# Fitting a helical minibinder to a putative pre-16S rRNA nuclease

This site on a bacterial putative pre-16S rRNA nuclease poses a mixed chemical problem. Aromatic and aliphatic side chains lie among hydroxyls, carboxylates and exposed backbone groups. A binder has to cover the greasy surfaces while giving hydrogen-bond partners to the polar groups it shields from water.

Target sequence: MDKQFNTLIAFDFGLKYIGVAVGQSITKTASPLTSFIRYQNKTPWDLIKKLIDDWKPDAIILGLSLKMDGSTQSITDEIRLFKQDLEKRHTIPIFEIDERLTTKEAKSRIFAKRGYKGLSREAINEVSAQLILESWWSEHPE

Starting minibinder, 85 residues: MRRLRRKLRKLKRLMKKAKENPAALGKNKDFQKIVKAFRKAASKEQRKAFKKAVEAAQVTAKGPNEFMKLFAKALYDHLKEVINQ

The predicted pose of the binder on its target:
Amino acid sequence: MDKQFNTLIAFDFGLKYIGVAVGQSITKTASPLTSFIRYQNKTPWDLIKKLIDDWKPDAIILGLSLKMDGSTQSITDEIRLFKQDLEKRHTIPIFEIDERLTTKEAKSRIFAKRGYKGLSREAINEVSAQLILESWWSEHPE
Amino acid sequence: MRRLRRKLRKLKRLMKKAKENPAALGKNKDFQKIVKAFRKAASKEQRKAFKKAVEAAQVTAKGPNEFMKLFAKALYDHLKEVINQ
């Protein structure tokens, strides 16, 4: 029996902001949704819970920032702590995606093609979360 | 095409049956088959238009029930247009 992850939420975790996108695997459509502020490095878990309760995603996709040589950075450790906290709070499957698979040139072309100029920090983070979902479907064709 | 008209009628029935719980449509196998049939029959431009409607629904909806209501309506309207071209 095939298991399908239809409704997906992606988080683009950052120290100050968490970008959020939503998508549907059946149509491979992703949209930027919102950004959460991490005031004084505190994750707003109440807001995340409400998001998850509202959307009831089948899976969460979490972007993992690595250096191009595959080594970790300090933000990588923070992303994995965020994942651990998500797992303690929710039973939804959480998958990581390696953001190095989206080339710098490809990201630049996507931003240029979509006319992303003068975007707020929040909007940039939301679009980055959208790209996480698009990368997920590219690496996991049905 | 006669098969697409049957799928359009099936979609309308599914939407009516799921009126109180539209989110259940996303996991319904017949609904998924209708989405696939639309995508196969639609032109590139029609698929792009449908994708934009789904994206708008994702931004507008407050949760899975409202989203699936909007998604199913968009599917119905776009499938009807494919049938009537």
């Amino acid at each position: 029996m095939d298991k399908q992850f239809n409704t997906l939420i992606a988080f683009d975790f950052g120290l100050k902001y968490i970008g959020v996108a939503v998508g549907q695997s059946i149509t491979k459509t992703a949209s930027p949704l919102t950004s959460f502020i991490r005031y004084q490095n505190k994750t707003p878990w109440d807001l995340i819970k409400k998001l998850i309760d509202d959307w009831k995603p089948d899976a969460i996709i979490l972007g993992l920032s690595l250096k191009m040589d595959g080594s970790t950075q300090s933000i990588t450790d923070e992303i994995r702590l965020f994942k651990q906290d998500l797992e303690k709070r929710h039973t939804i499957p959480i998958f990581e995606i390696d953001e190095r698979l989206t080339t710098k040139e490809a990201k630049s072309r996507i931003f240029a093609k979509r006319g992303y100029k003068g975007l707020s920090r929040e909007a940039i983070n939301e679009v980055s979360a959208q790209l996480i979902l698009e990368s997920w479907w590219s690496e996991h064709p049905e | 095409m006669r098969r697409l008209r049957r799928k359009l009628r099936k979609l309308k029935r599914l939407m009516k049956k799921a009126k109180e719980n539209p989110a259940a449509l996303g996991k319904n196998k017949d609904f998924q088959k209708i989405v696939k049939a639309f995508r196969k029959a639609a032109s590139k431009e029609q698929r792009k238009a449908f994708k934009k409607a789904v994206e708008a629904a994702q931004v507008t909806a407050k949760g899975p029930n409202e989203f699936m209501k909007l998604f199913a309506k968009a599917l119905y309207d776009h499938l009807k247009e494919v049938i009537n071209q």

Nothing is measured in a lab: both the structures and the effects of mutations are computed predictions. Each mutant is compared with the parent sequence, the best design up to that point.

## Helices 3 and 4 along the target's loop and strands

R39Q gives a much better predicted binder. In helix 3 of the binder, Arg39 only grazes target Thr27, whereas Gln39 hydrogen-bonds to the backbone of target Ile26. The gain may owe more to removing a long, charged side chain than to the new bond; this mutant alone cannot separate the two. R39Q is carried forward.

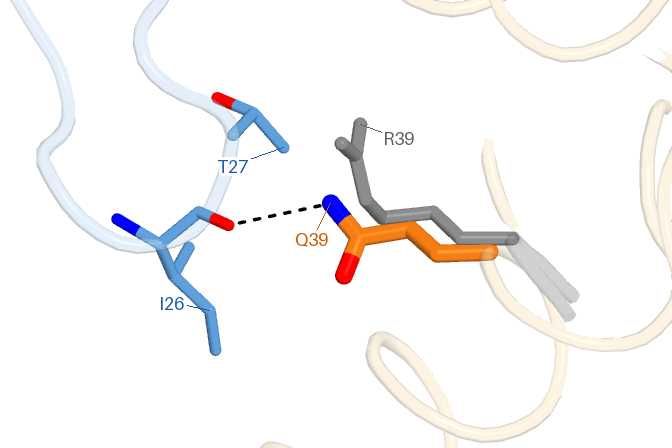
R39Q beside target Ile26 and Thr27, with the old side chain gray, the new one orange and target residues blue. Each close-up shows one of several predicted models, with close polar atoms joined by dashes; the text counts only contacts that most of the models share.

With E55R, predicted binding is stronger. Glu55, in binder helix 4, makes a backbone hydrogen bond to target Ser31. Arg55 keeps it and also lies against target Thr29 and Ala30, while binder Lys27 gains a hydrogen bond to the backbone of target Phe5. Arginine's long aliphatic stem plausibly covers these small strand residues better, though the charge reversal may also matter. E55R joins the parent sequence.

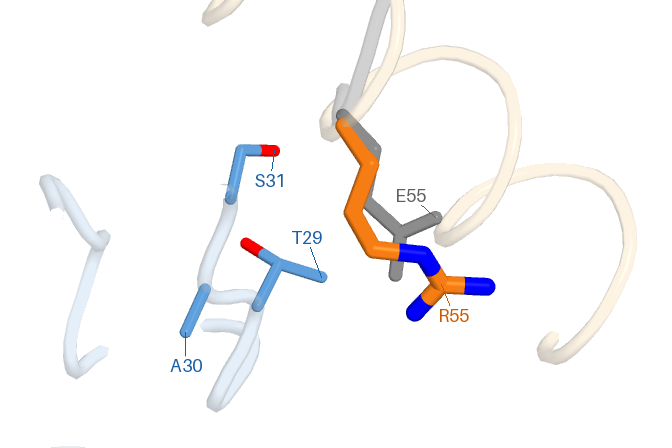
E55R with target Thr29, Ala30 and Ser31.

Q58T makes the modelled interaction much weaker. From helix 4, binder Gln58 rests against target Val22, Ser31 and Trp55, and hydrogen-bonds to Ser31 and to both the side chain and backbone of target Gln24. The threonine mutant has no reliably predicted binding arrangement. Its short, branched side chain probably cannot reach the same partners, and Gln58 stays.

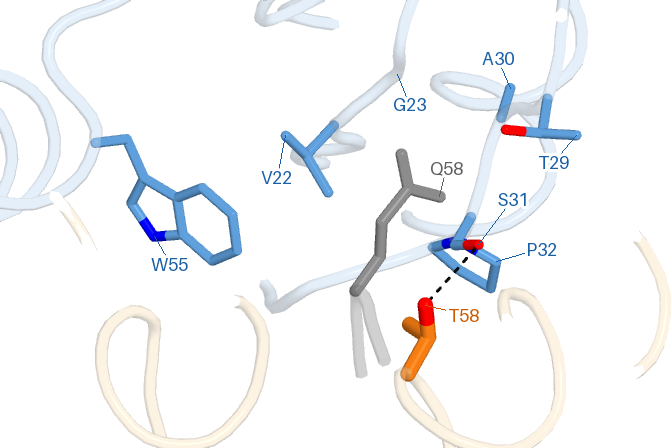
Q58T with target residues including Val22, Ser31 and Trp55.

Q58H is a far poorer predicted binder. His58 touches target Val22, Gly23 and Ser31 and keeps the Ser31 hydrogen bond, but loses the bonds to Gln24 and the contact with Trp55. Some contacts with target Phe5 and Lys3 also disappear. A rigid ring seems unable to reproduce the geometry of glutamine's flexible amide, and the mutation is dropped.

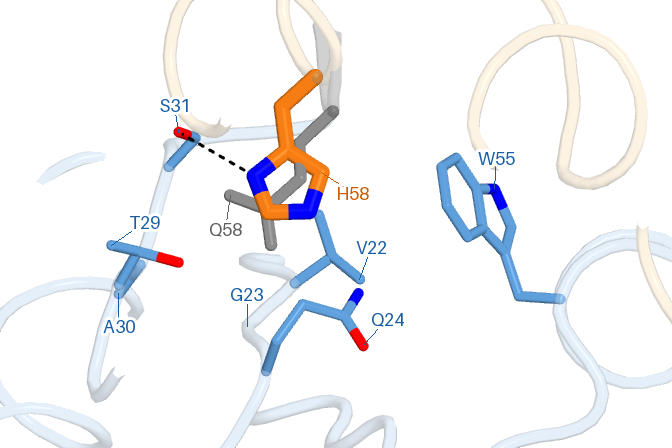
Q58H with target Val22, Gly23, Gln24 and Ser31.

## Around target Phe5, Asp54 and Trp55

G26Y leaves predicted binding about the same. Gly26, in binder helix 2, hardly reaches target Phe5; tyrosine leans on that ring and hydrogen-bonds to target Gln24. Other contacts shuffle, with binder Val35 moving from target Ile26 to Phe5 and binder Phe31 leaving Phe5. Gains and losses may cancel, and the parent sequence keeps glycine.

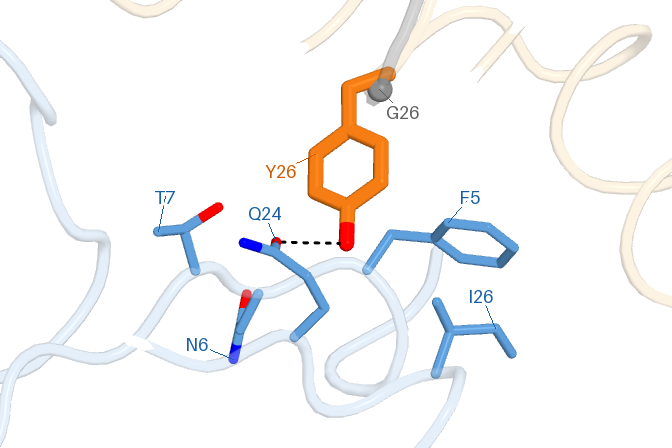
G26Y with target Phe5, Gln24 and their neighbours.

With G63N, the modelled interaction is essentially unchanged. This binder loop position only skims target Asp54 as either glycine or asparagine, so the added amide finds no steady partner. The mutation is not kept.

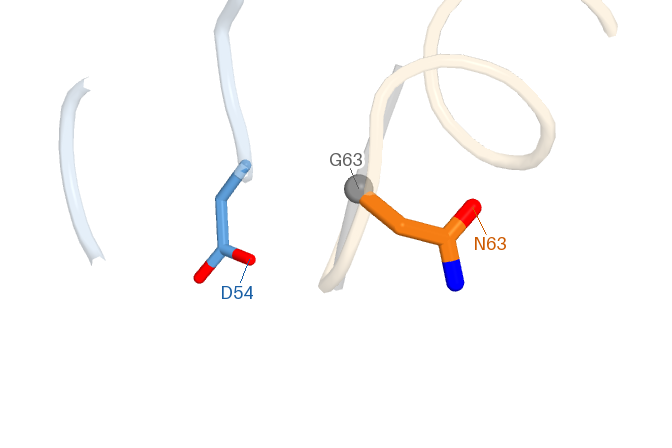
G63N beside target Asp54.

F71I is expected to be a much weaker binder. Phe71, in binder helix 5, sits against target Phe5 and Thr27, while isoleucine holds no lasting contact with the target. Binder Lys27, Phe31 and Gln32 lose their contacts with Phe5 too, suggesting that the larger, flat ring helps organize this whole patch. Phe71 is retained.

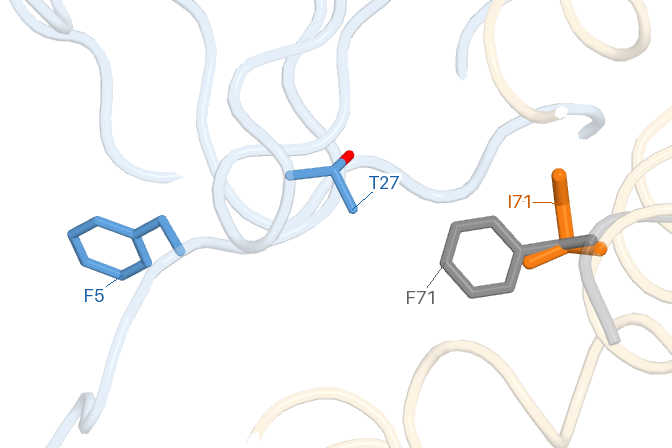
F71I with target Phe5 and Thr27.

For F71Y, predicted binding is far weaker. Tyr71 still meets target Thr27 but loses Phe5, as do binder Lys27, Phe31 and Gln32. An aromatic ring alone is apparently insufficient: the hydroxyl may crowd the site or be costly to bury. Both replacements at this position give up the Phe5 contact, and phenylalanine stays.

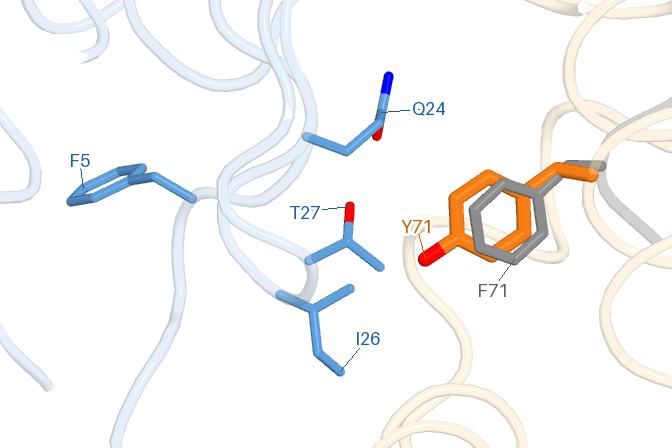
F71Y with target Phe5, Gln24, Ile26 and Thr27.

G26T is about as good a predicted binder as the parent sequence. Threonine makes fuller contact with target Phe5 than glycine does, but binder Lys27 loses its hydrogen bond to that residue's backbone, and contacts with target Lys3 and Asp54 lapse. The added bulk brings no net benefit and is not adopted.

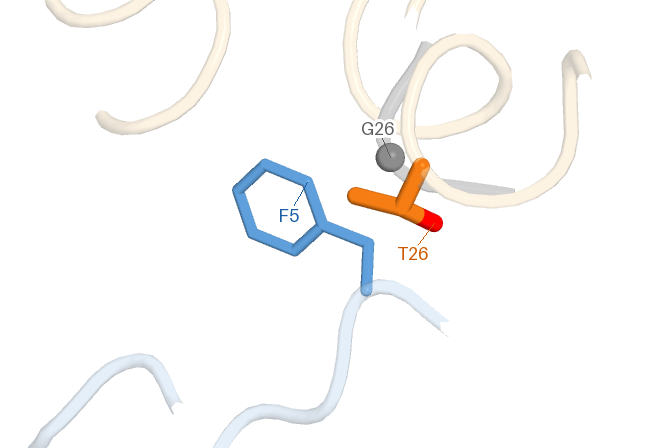
G26T beside target Phe5.

With P64S, the modelled interaction gets stronger. At the start of binder helix 5, Pro64 simply rests on target Asp54. Ser64 hydrogen-bonds to the Asp54 backbone through both its own backbone and its side chain, and it contacts target Trp55, as binder Ala61 now does. Proline has neither a backbone NH nor a hydroxyl, so supplying these donors probably explains the gain, despite lost contacts from binder Lys27 and Lys36. P64S enters the parent sequence.

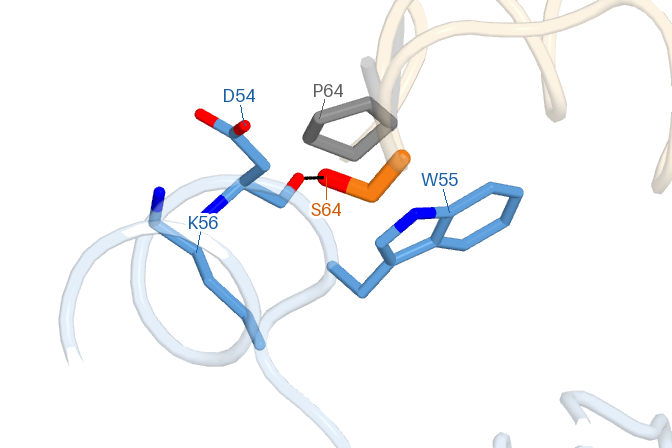
P64S with target Asp54, Trp55 and Lys56.

## The strand surface at target Gln24 and Ser31

Q58R is a poorer predicted binder. Arg58 spreads over more of the target than glutamine, hydrogen-bonding to Gln24, Thr27, Thr29 and Ser31. However, it lacks the bond to the Gln24 backbone, and its helix 4 neighbours give way: Phe50 leaves target Thr27, Val54 leaves Thr29, and Arg55 loses its bond to Ser31. The longer side chain may gain its contacts at the cost of how the helix sits. Gln58 remains.

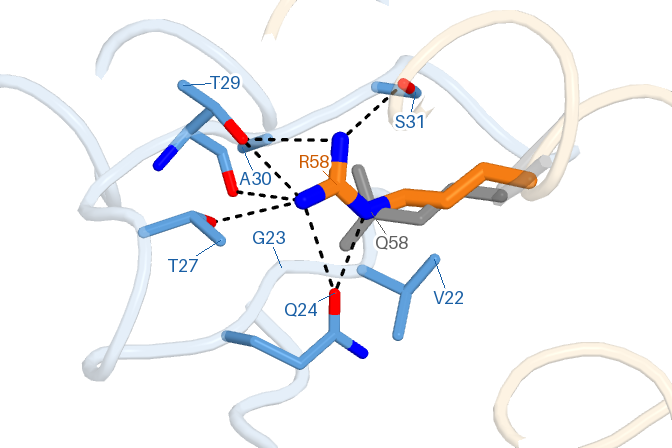
Q58R with target residues including Gln24, Thr27, Thr29 and Ser31.

## Helices 2 and 3 facing the target's loops

K27G has no clear effect on predicted binding. Binder Lys27 forms a salt bridge with target Asp58, whereas glycine makes no persistent contact. The ion pair seems to contribute little, as is common where water competes for the charges, although new contacts from binder Gln58 could be compensating. The parent sequence keeps lysine.

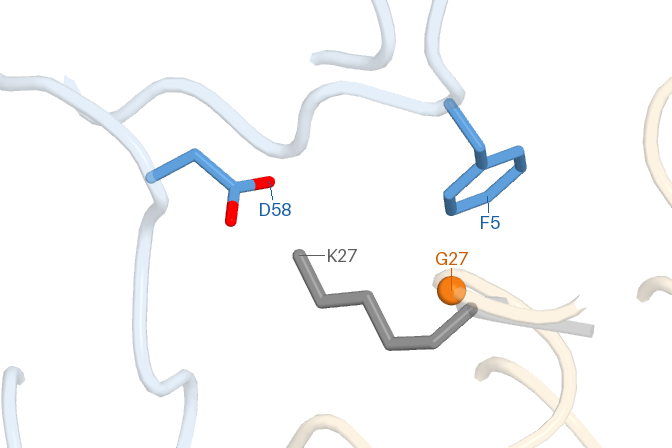
K27G with target Phe5 and Asp58.

Q39E is expected to bind about as well as the parent sequence. Glutamate gives up the hydrogen bond to the backbone of target Ile26 and only brushes Ile26 and Thr27. That bond therefore looks dispensable in this background. The mutation is not carried forward.

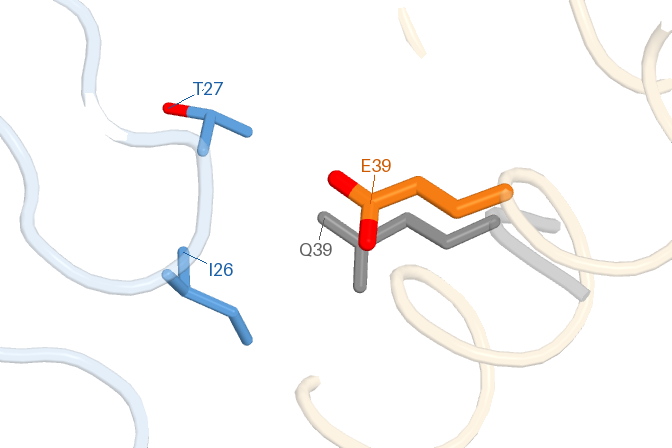
Q39E with target Ile26 and Thr27.

After A24K, the modelled interaction holds level. Neither alanine nor lysine at this helix 2 position engages the target consistently, and no other contacts change. Ala24 stays in the binder.

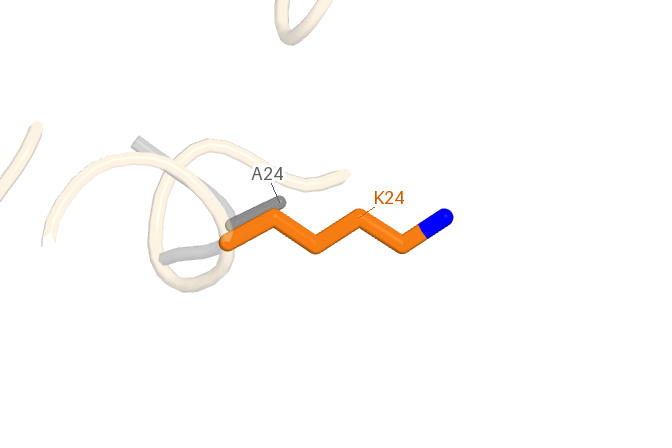
A24K, with no target residue near enough to be drawn.

G26Q yields a comparable predicted binder. Unlike glycine, Gln26 settles against target Phe5 and hydrogen-bonds to target Thr7. Binder Gln32 and Gln58 add contacts while Phe50 and Val54 lose theirs. As with tyrosine and threonine, extra contact here brings no overall advantage, so glycine remains.

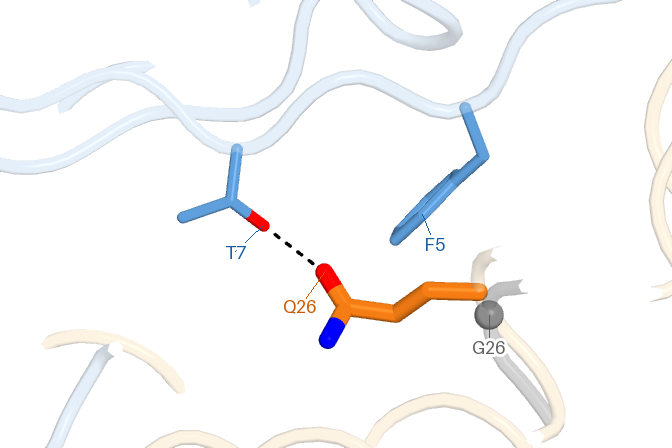
G26Q with target Phe5 and Thr7.

With K36H, predicted binding is much as before. Lys36, in binder helix 3, lies against target Ile26; histidine keeps that contact and adds target Lys3, while binder Lys27 and Phe67 pick up contacts with target Phe5. The contacts do not explain the lack of gain, and the mutation is set aside.

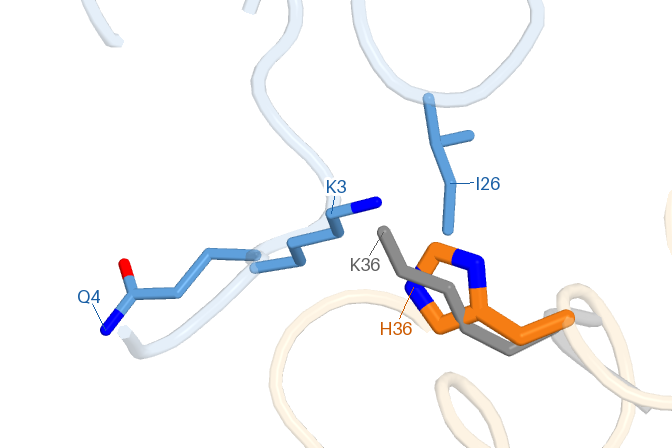
K36H with target Lys3, Gln4 and Ile26.

Q39L makes no appreciable difference to the modelled interaction. Leucine's side chain cannot form glutamine's hydrogen bond and makes only glancing contact with target Ile26 and Thr27. Polarity is apparently not required here, but the parent sequence keeps Gln39.

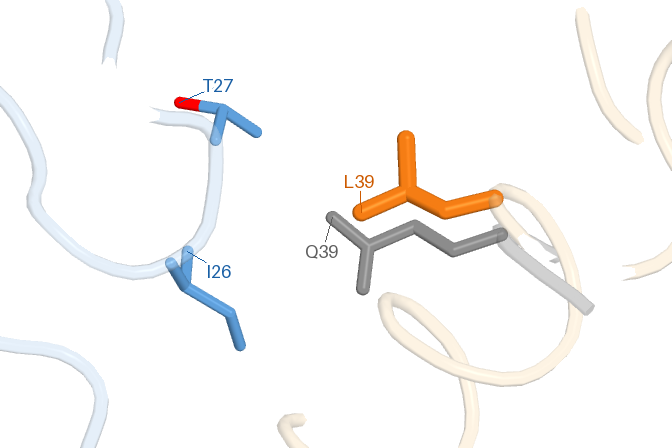
Q39L with target Ile26 and Thr27.

Q39M leaves predicted binding roughly unchanged and is not adopted. Methionine loses the bond to target Ile26 and finds no stable contact in its place. Since glutamate, leucine and methionine all match glutamine, the large gain from R39Q most likely comes from removing arginine.

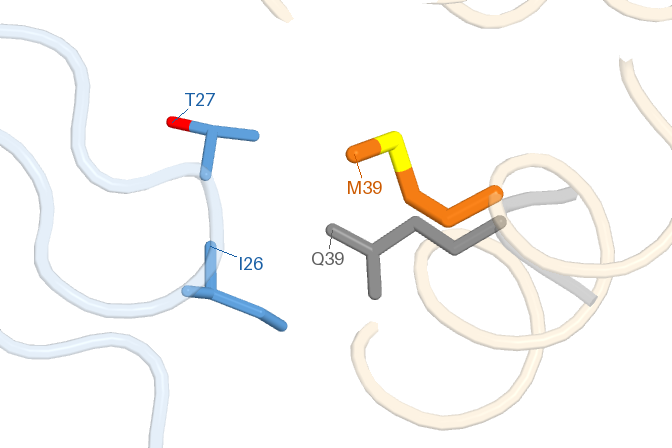
Q39M with target Ile26 and Thr27.

## The whole interface

The best design carries R39Q/E55R/P64S. It is a much better predicted binder than the starting design, and its interface is modelled with confidence.

Final sequence: MRRLRRKLRKLKRLMKKAKENPAALGKNKDFQKIVKAFQKAASKEQRKAFKKAVRAAQVTAKGSNEFMKLFAKALYDHLKEVINQ

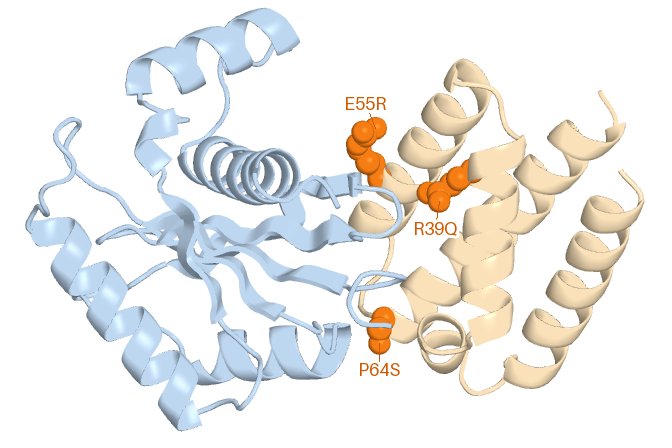
The final complex, with the target pale blue, the binder pale orange and the side chains changed by R39Q/E55R/P64S as orange spheres.

The predictions favor a binder anchored by Gln58 and Phe71. Position 58 suits an amide that reaches target Gln24, including its backbone, and Ser31. Position 71 suits an unsubstituted phenyl ring against target Phe5 and Thr27. Around these anchors, the models prefer arginine at 55, lying across target Thr29 and Ala30, and serine at 64, offering hydrogen-bond donors to the backbone of target Asp54.

Binder position 39 accepts polar, acidic or hydrophobic side chains, and the mutations tried at 24, 26, 27, 36 and 63 make little difference, even when they add contacts. For strong predicted binding, avoid arginine at 39; threonine, histidine or arginine at 58; and isoleucine or tyrosine at 71.